# Designing a minibinder against bS18-alanine N-acetyltransferase

Target, the [ribosomal protein bS18]-alanine N-acetyltransferase from Bacillota: MILREMLVDDLDQVMEIEQDLFHVPWTKEGFFTFLTRDDAMFLVVEEKEKILGYCGLLMVLDEGDITNVAVRRDRQKEGIGAFLMQSLIRLAAEREVTTIHLEVRVGNETAIRLYERMGFTGDGIRKAYYSDPVEDALLMTRHPE

Starting binder, 79 residues: SEELRREIRRRIREFLREFVRLFFQGDSDGAPFFGDGLSPKEFMERFREFKEEVKDFEEFNDALDLQEELFEEFFARLQ

Modelled complex:
Amino acid sequence: MILREMLVDDLDQVMEIEQDLFHVPWTKEGFFTFLTRDDAMFLVVEEKEKILGYCGLLMVLDEGDITNVAVRRDRQKEGIGAFLMQSLIRLAAEREVTTIHLEVRVGNETAIRLYERMGFTGDGIRKAYYSDPVEDALLMTRHPE
Amino acid sequence: SEELRREIRRRIREFLREFVRLFFQGDSDGAPFFGDGLSPKEFMERFREFKEEVKDFEEFNDALDLQEELFEEFFARLQ
């Protein structure tokens, strides 16, 4: 199992996972737009040329916003999501991006518990943020220590 | 003014988040969608108004310029 930067050649597998896991998936053009920028960081976990999961960070000044954190359905609950997140946070800190934000569906208890274990705390609700279905977002922030 | 700077930082991040939400999340062929929220023109108008509003806070100029470049380059590719 190898952690590395996402590459354009990964996008076909990333899109398969994205479309399987999310009600309103990112477009391939969306991923491509950010892969070419220095103010974004995208990571994949690979095993034997298969993408198991990915995550991203969009950086503004010393703050970052996590994009989707995704792990293949058949590889969930093996700690891959936590590994991606911990690695992203570590690499962001190396670039002096130390305040990290994310949004999550208020009903996604599994993800919320994971983020809480990693030091995120809720700091707001954004009403009707998600669509298909409509749902509020819990805004969470991890502050530097 | 520390509270004001914190609010400006939040709004900068809000524009990026809203850009992703409005224009990266397509349903069928991945084409960007106009008119189910803000059009690219309306989005850019609001962004440029914000940029003008906070222009005296020079510490944000580089971040705002980078965001403007991102939005403009993406919207140009849609045409």

The target site has a nonpolar stretch (Trp26, Phe34, Leu58, Val60, Leu61) and an acidic one (Asp62, Glu63, Asp65, Glu103), with His101, Arg126 and Tyr129 nearby. The binder lays its first helix across both, while its third helix reaches the target's Phe34, Arg37 and Leu61.

Every structure and outcome here is computed, and none rests on a binding measurement. Each design makes swaps in the current lead, initially the starting binder, and is compared with it.

## 1. R13K and E14K

With R13K and E14K in the first helix, predicted affinity is much lower. Arg13 forms salt bridges with the target's Glu63 and Asp65 and lies against its Val60 and His101, whereas the shorter lysine holds only Asp65. Reversing the charge at position 14 also removes a salt bridge to target Arg126. Either loss could be responsible.

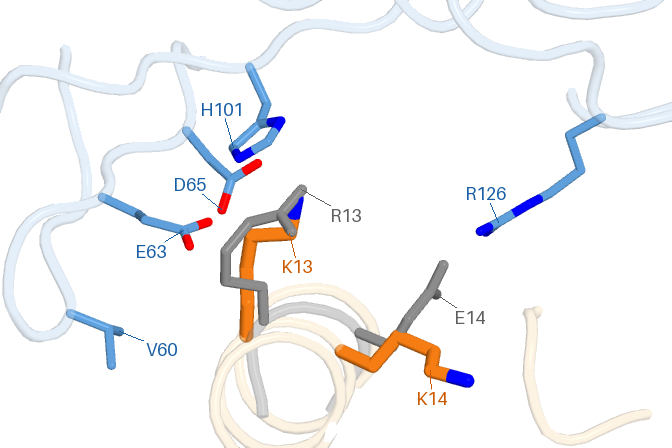
R13K and E14K near Val60, Glu63, Asp65, His101 and Arg126, with old side chains gray, new ones orange and target residues blue. Throughout, dashed lines are the polar contacts of just the one model drawn; the description keeps to bonds found in a majority of the models.

## 2. L16Q

L16Q is predicted to bind worse. Leu16 sits against the target's Phe34 and Leu58, and glutamine retains only Leu58. Binder Arg13 also loses touch with target Val60. A polar amide is probably a poor match for this greasy surface.

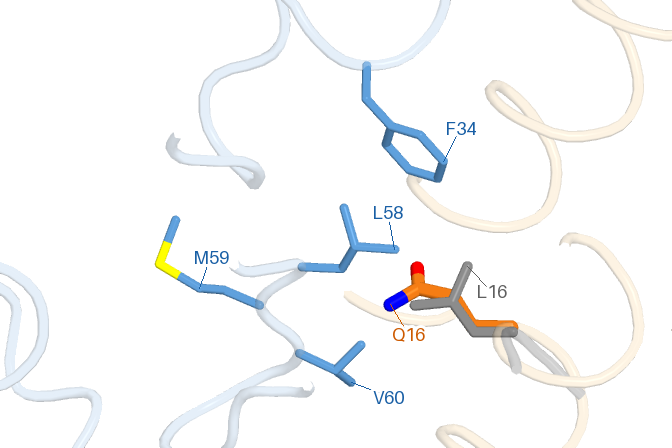
L16Q with target Phe34, Leu58, Met59 and Val60.

## 3. R9Y and E18Q

Together, R9Y and E18Q come out far behind in the prediction. Tyr9 replaces arginine's salt bridges to target Asp62 and Glu63 with hydrogen bonds and adds contact with target Val60. Gln18 gives up glutamate's salt bridge to target Arg126. Binder Arg13 and Leu16 lose some packing too, so the new contacts may come at the expense of the helix's overall fit.

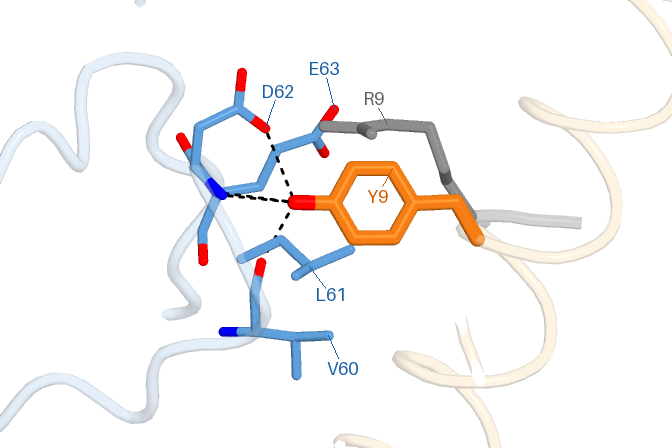
R9Y with target Val60, Leu61, Asp62 and Glu63.

## 4. F24Y

F24Y, at the end of the first helix, is expected to hurt binding. Phe24 nestles among the target's Trp26, Gly30, Thr33 and Phe34, and its backbone hydrogen-bonds to target Thr27. Tyrosine touches only the target's Val24 and Trp26, while binder Phe23 takes over some of the old contacts. The added hydroxyl seems not to fit, shifting this end of the helix.

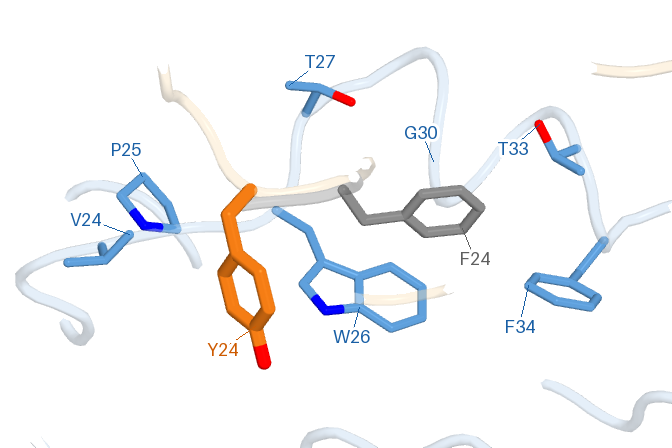
F24Y with target Val24, Trp26, Thr27, Gly30, Thr33 and Phe34.

## 5. R9Y

On its own, R9Y is predicted to diminish binding sharply. Tyrosine rests on the target's Val60 and Glu63, without arginine's salt bridges or its contact with target Leu61. One turn along, binder Arg13 loses its hold on those same Val60 and Glu63 residues, suggesting that the bulky ring crowds out its neighbor. This swap alone could account for the result of design 3.

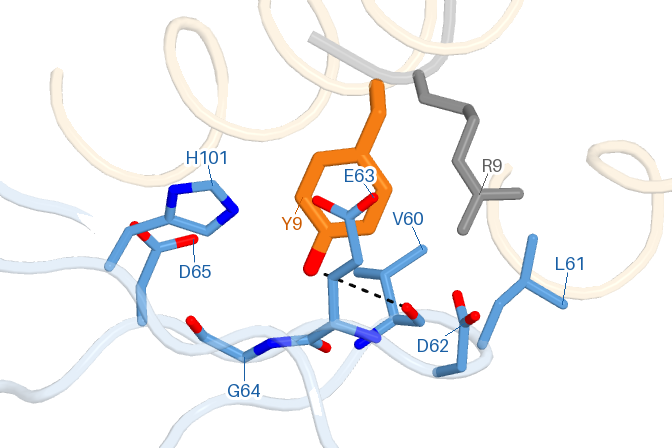
R9Y with target Val60 through Asp65 and His101.

## 6. F24I

Predicted affinity is higher with F24I, and this design becomes the current lead. Isoleucine no longer reaches target Thr33, but keeps contact with the target's Trp26, Gly30 and Phe34 and the backbone bonding to its Thr27. Binder Phe19 now meets target Phe34 as well. A more compact nonpolar side chain may let the helix settle more closely.

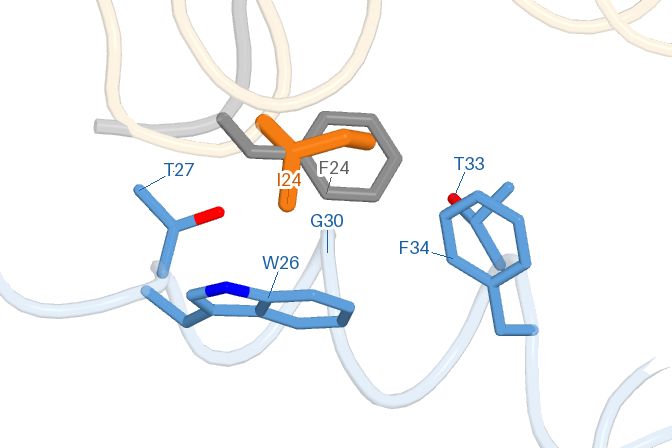
F24I with target Trp26, Thr27, Gly30, Thr33 and Phe34.

## 7. I12F and R13E

The combination of I12F and R13E is predicted to bind far worse. Phe12 keeps isoleucine's contact with target Val60 and adds target Leu61. Glu13 loses arginine's salt bridges and puts a negative charge beside target Asp65, while binder Arg9 loses its bridge to target Glu63. Repulsion is a likely cause, though the larger ring may contribute.

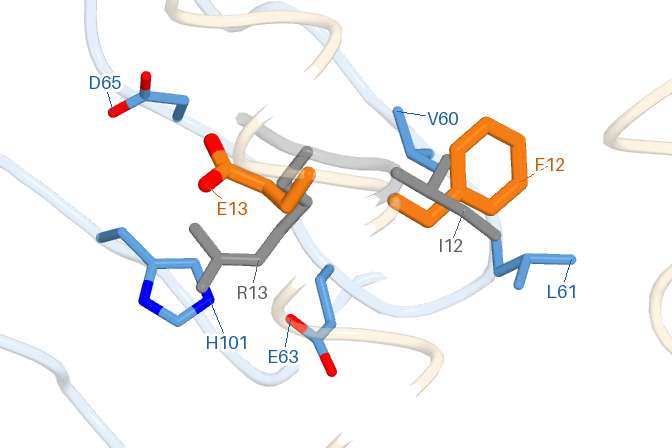
I12F and R13E with target Val60, Leu61, Glu63, Asp65 and His101.

## 8. F60R

F60R, in the third helix, falls far behind in the prediction. Phe60 covers target Leu61, a nonpolar partner ill suited to a charged side chain. The variant cannot be placed reliably on the target, so its contacts are unknown. The swap might spoil that contact or the binder's own packing.

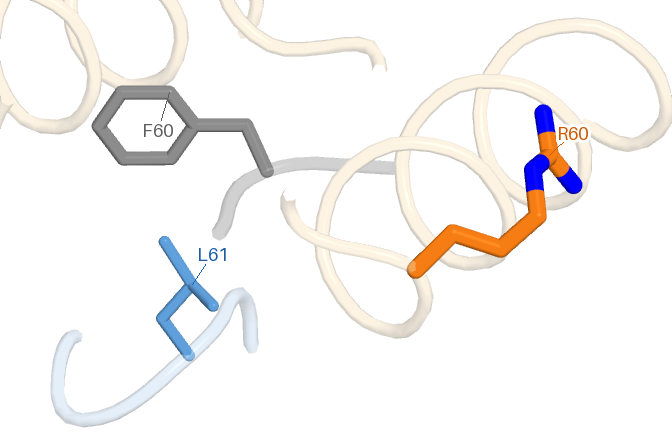
F60R beside target Leu61, with the variant laid onto the earlier design's pose.

## 9. R17Q and F19Y

With R17Q and F19Y, predicted affinity is lower. Gln17 trades arginine's salt bridge to target Glu103 for hydrogen bonds to the target's Asp65 and Glu103. Tyr19 touches target Phe34 as phenylalanine does, and binder Glu14 loses its bridge to target Arg126. Weaker charge pairing is a plausible cause, but the new hydroxyl cannot be ruled out.

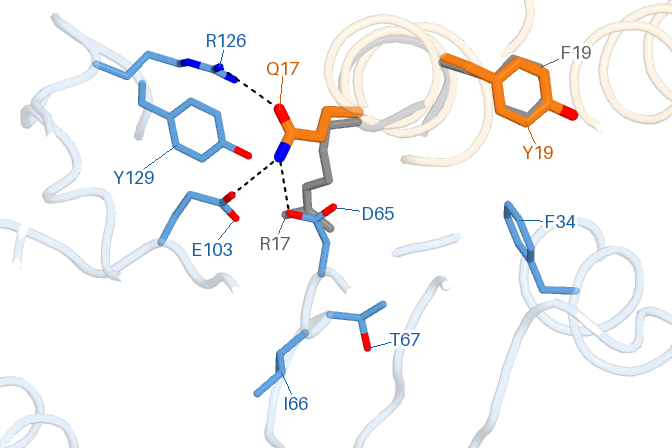
R17Q and F19Y with target Phe34, Asp65, Glu103, Arg126 and Tyr129.

## 10. R9Y and R13Q

Pairing R9Y with R13Q is expected to hurt binding greatly. Tyr9 again lies on the target's Val60 and Glu63, and Gln13 hydrogen-bonds to its Asp65 and His101. The salt bridges of both arginines vanish, although binder Arg6 picks up target Glu63. Binder Leu16 and Phe19 also leave target Phe34. Since R9Y alone is already costly, the share of R13Q is unclear.

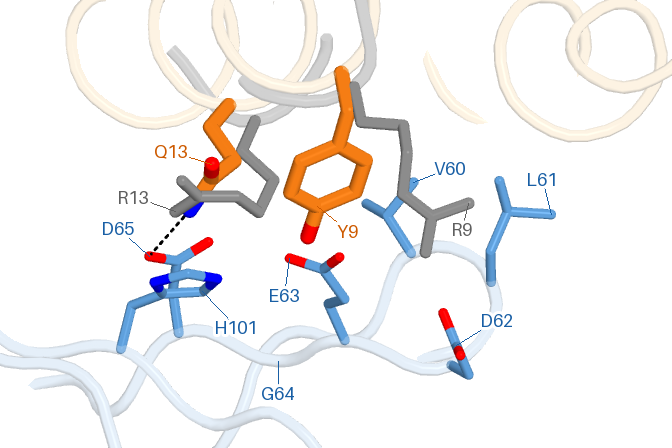
R9Y and R13Q with target Val60 through Asp65 and His101.

## 11. P32G

P32G leaves predicted affinity about the same, so it is not kept. This loop proline has no lasting contact with the target, and glycine only grazes target Tyr129. The position appears to be peripheral.

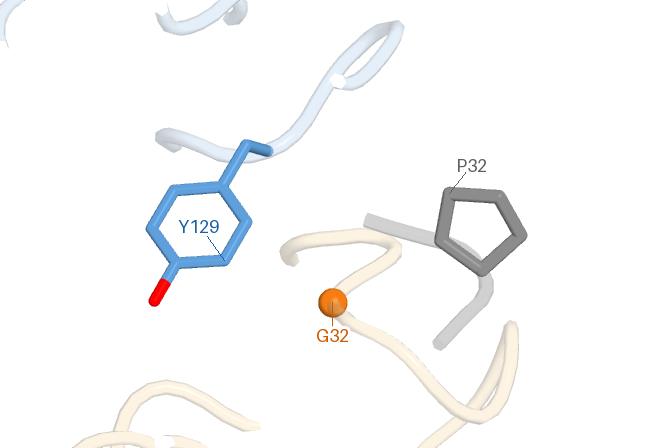
P32G near target Tyr129, with the old binder laid onto the new pose.

## 12. L70W

L70W is predicted to diminish binding. Leu70, in the third helix, lies against the target's Phe34 and Arg37. Tryptophan keeps both and adds target Thr33, so the contacts do not explain the drop. The ring may simply be too large to sit comfortably.

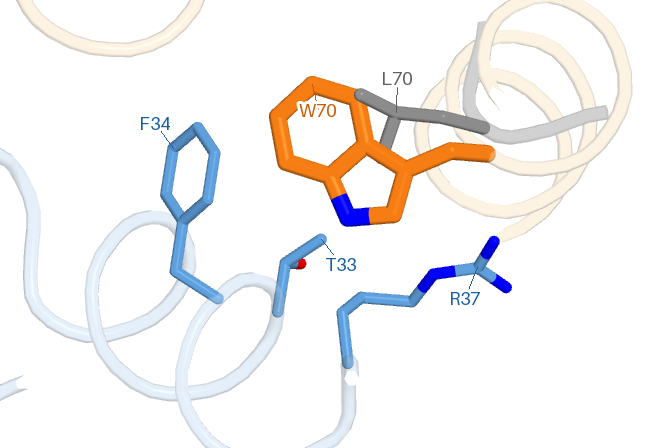
L70W with target Thr33, Phe34 and Arg37.

## 13. R9I and R17K

R9I with R17K is predicted to boost binding, and both swaps join F24I in the current lead. Ile9 gives up arginine's salt bridges but lies against the target's Leu61 and Glu63, leaving the contacts of binder Arg13 intact. Lys17 keeps the bridge to target Glu103 and adds one to target Asp65, despite sitting near the positive target Arg126.

Neither swap is tested alone, so the gain belongs to the pair. Still, it suggests that tyrosine's trouble at position 9 has more to do with shape than with lost charge.

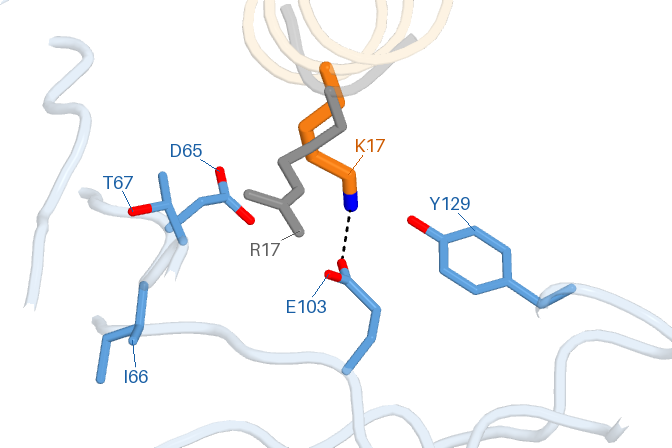
R17K with target Asp65, Ile66, Thr67, Glu103 and Tyr129.

## 14. F19T

F19T comes out behind in the prediction. Phe19 touches target Phe34, which the small, polar threonine fails to do. Binder Gly26 also loses a backbone hydrogen bond to target Pro25, while binder Leu66 gains contact with target Asp39. The missing aromatic contact probably outweighs that gain.

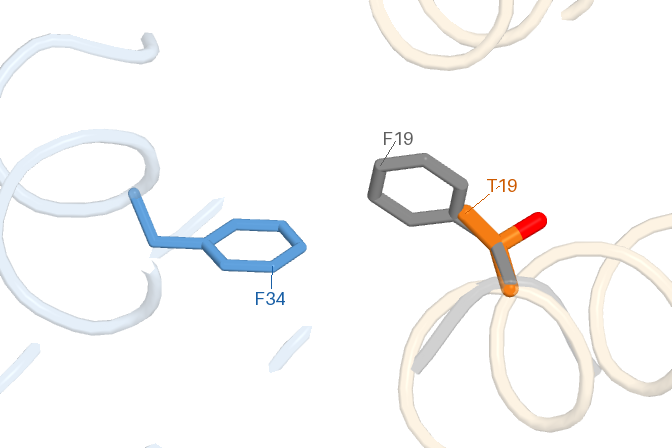
F19T beside target Phe34.

## 15. R5Y and D27S

R5Y and D27S make little difference to predicted binding and are not carried forward. Tyr5 loses arginine's salt bridge to target Asp62 and merely brushes target Leu61. At loop position 27, neither aspartate nor serine engages the target consistently. The bridge from Arg5 seems dispensable.

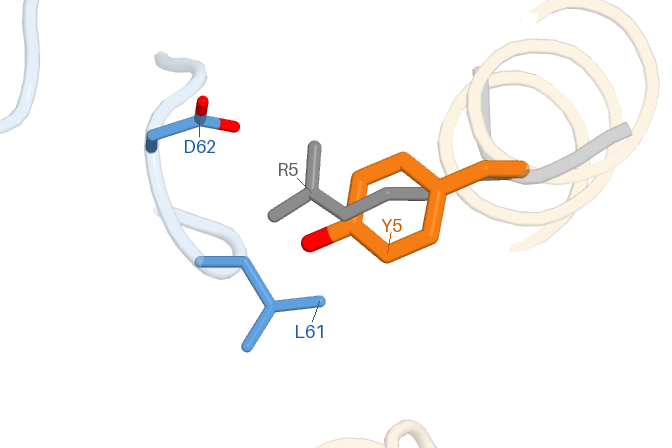
R5Y with target Leu61 and Asp62.

## 16. I24G and G26T

A design carrying I24G and G26T is predicted to bind worse. Gly24 preserves the backbone bonding to target Thr27, but has no side chain to fill the space among the target's Trp26, Gly30 and Phe34. In the adjoining loop, Thr26 loses glycine's backbone hydrogen bond to target Pro25 and only skims target Thr27. Both the empty space and a less flexible loop could contribute.

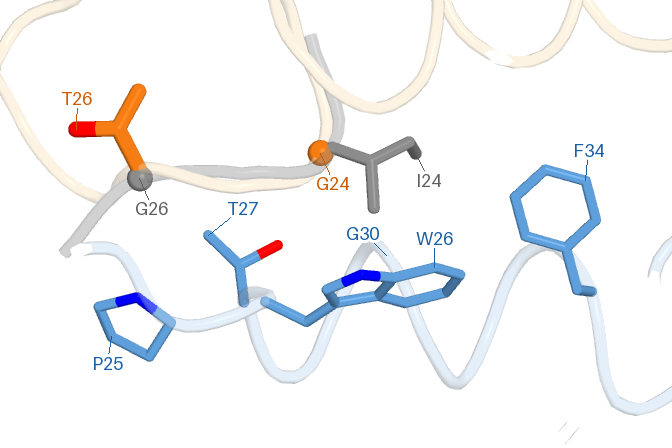
I24G and G26T with target Pro25, Trp26, Thr27, Gly30 and Phe34.

## 17. R6M

Predicted affinity is essentially unchanged by R6M, and the current lead stays. Arg6 bridges to the target's Asp62 and Glu63, while methionine finds no stable partner. Binder Gln25 and Gly26 also lose some contact. Salt bridges near the start of the helix may be too exposed to water to add much.

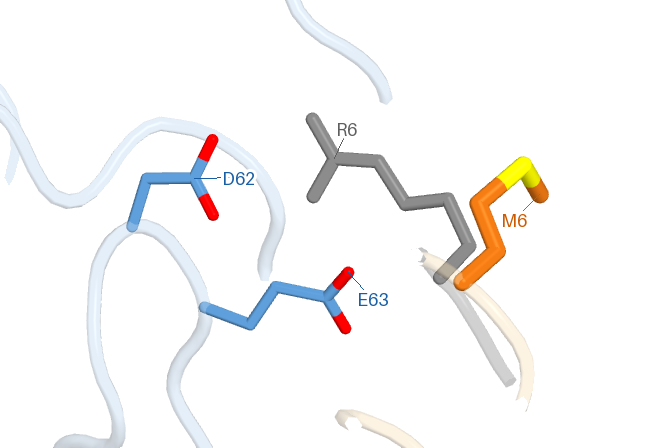
R6M with target Asp62 and Glu63.

## What this target wants from a binder

The best design overall is design 13, which carries R9I, R17K and F24I. It is predicted to bind far better than the starting binder, with a confidently modelled interface.

Final sequence: SEELRREIIRRIREFLKEFVRLFIQGDSDGAPFFGDGLSPKEFMERFREFKEEVKDFEEFNDALDLQEELFEEFFARLQ

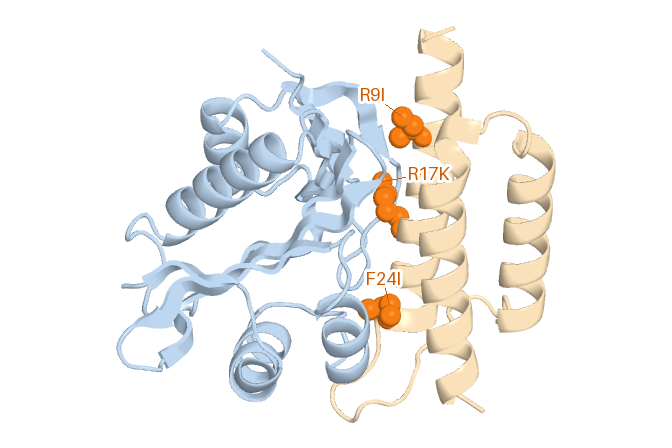
The final complex, with the target pale blue, the binder pale orange and side chains that differ from the start as orange spheres.

The predictions favor nonpolar side chains of well-matched size around the target's Trp26 and Phe34: leucine at binder positions 16 and 70, phenylalanine at 19 and a compact isoleucine at 24. Near the target's Val60 and Leu61, they favor keeping binder Ile12 and Phe60, with Ile9 supported only alongside Lys17.

Facing the target's Glu63, Asp65 and Glu103, the favored arrangement is positive charge from binder Arg13 and Lys17, while binder Glu14 pairs with target Arg126. Every design that replaces Arg13 has much lower predicted affinity, although each also carries a second swap. Binder positions 5, 6, 27 and 32 appear more tolerant.

In the binder, the predictions argue against tyrosine at 9 or 24, tryptophan at 70, glutamine at 16, threonine at 19 and arginine at 60. They also suggest avoiding negative charge next to target Asp65, and preserving the backbone hydrogen bonds to the target's Pro25 and Thr27.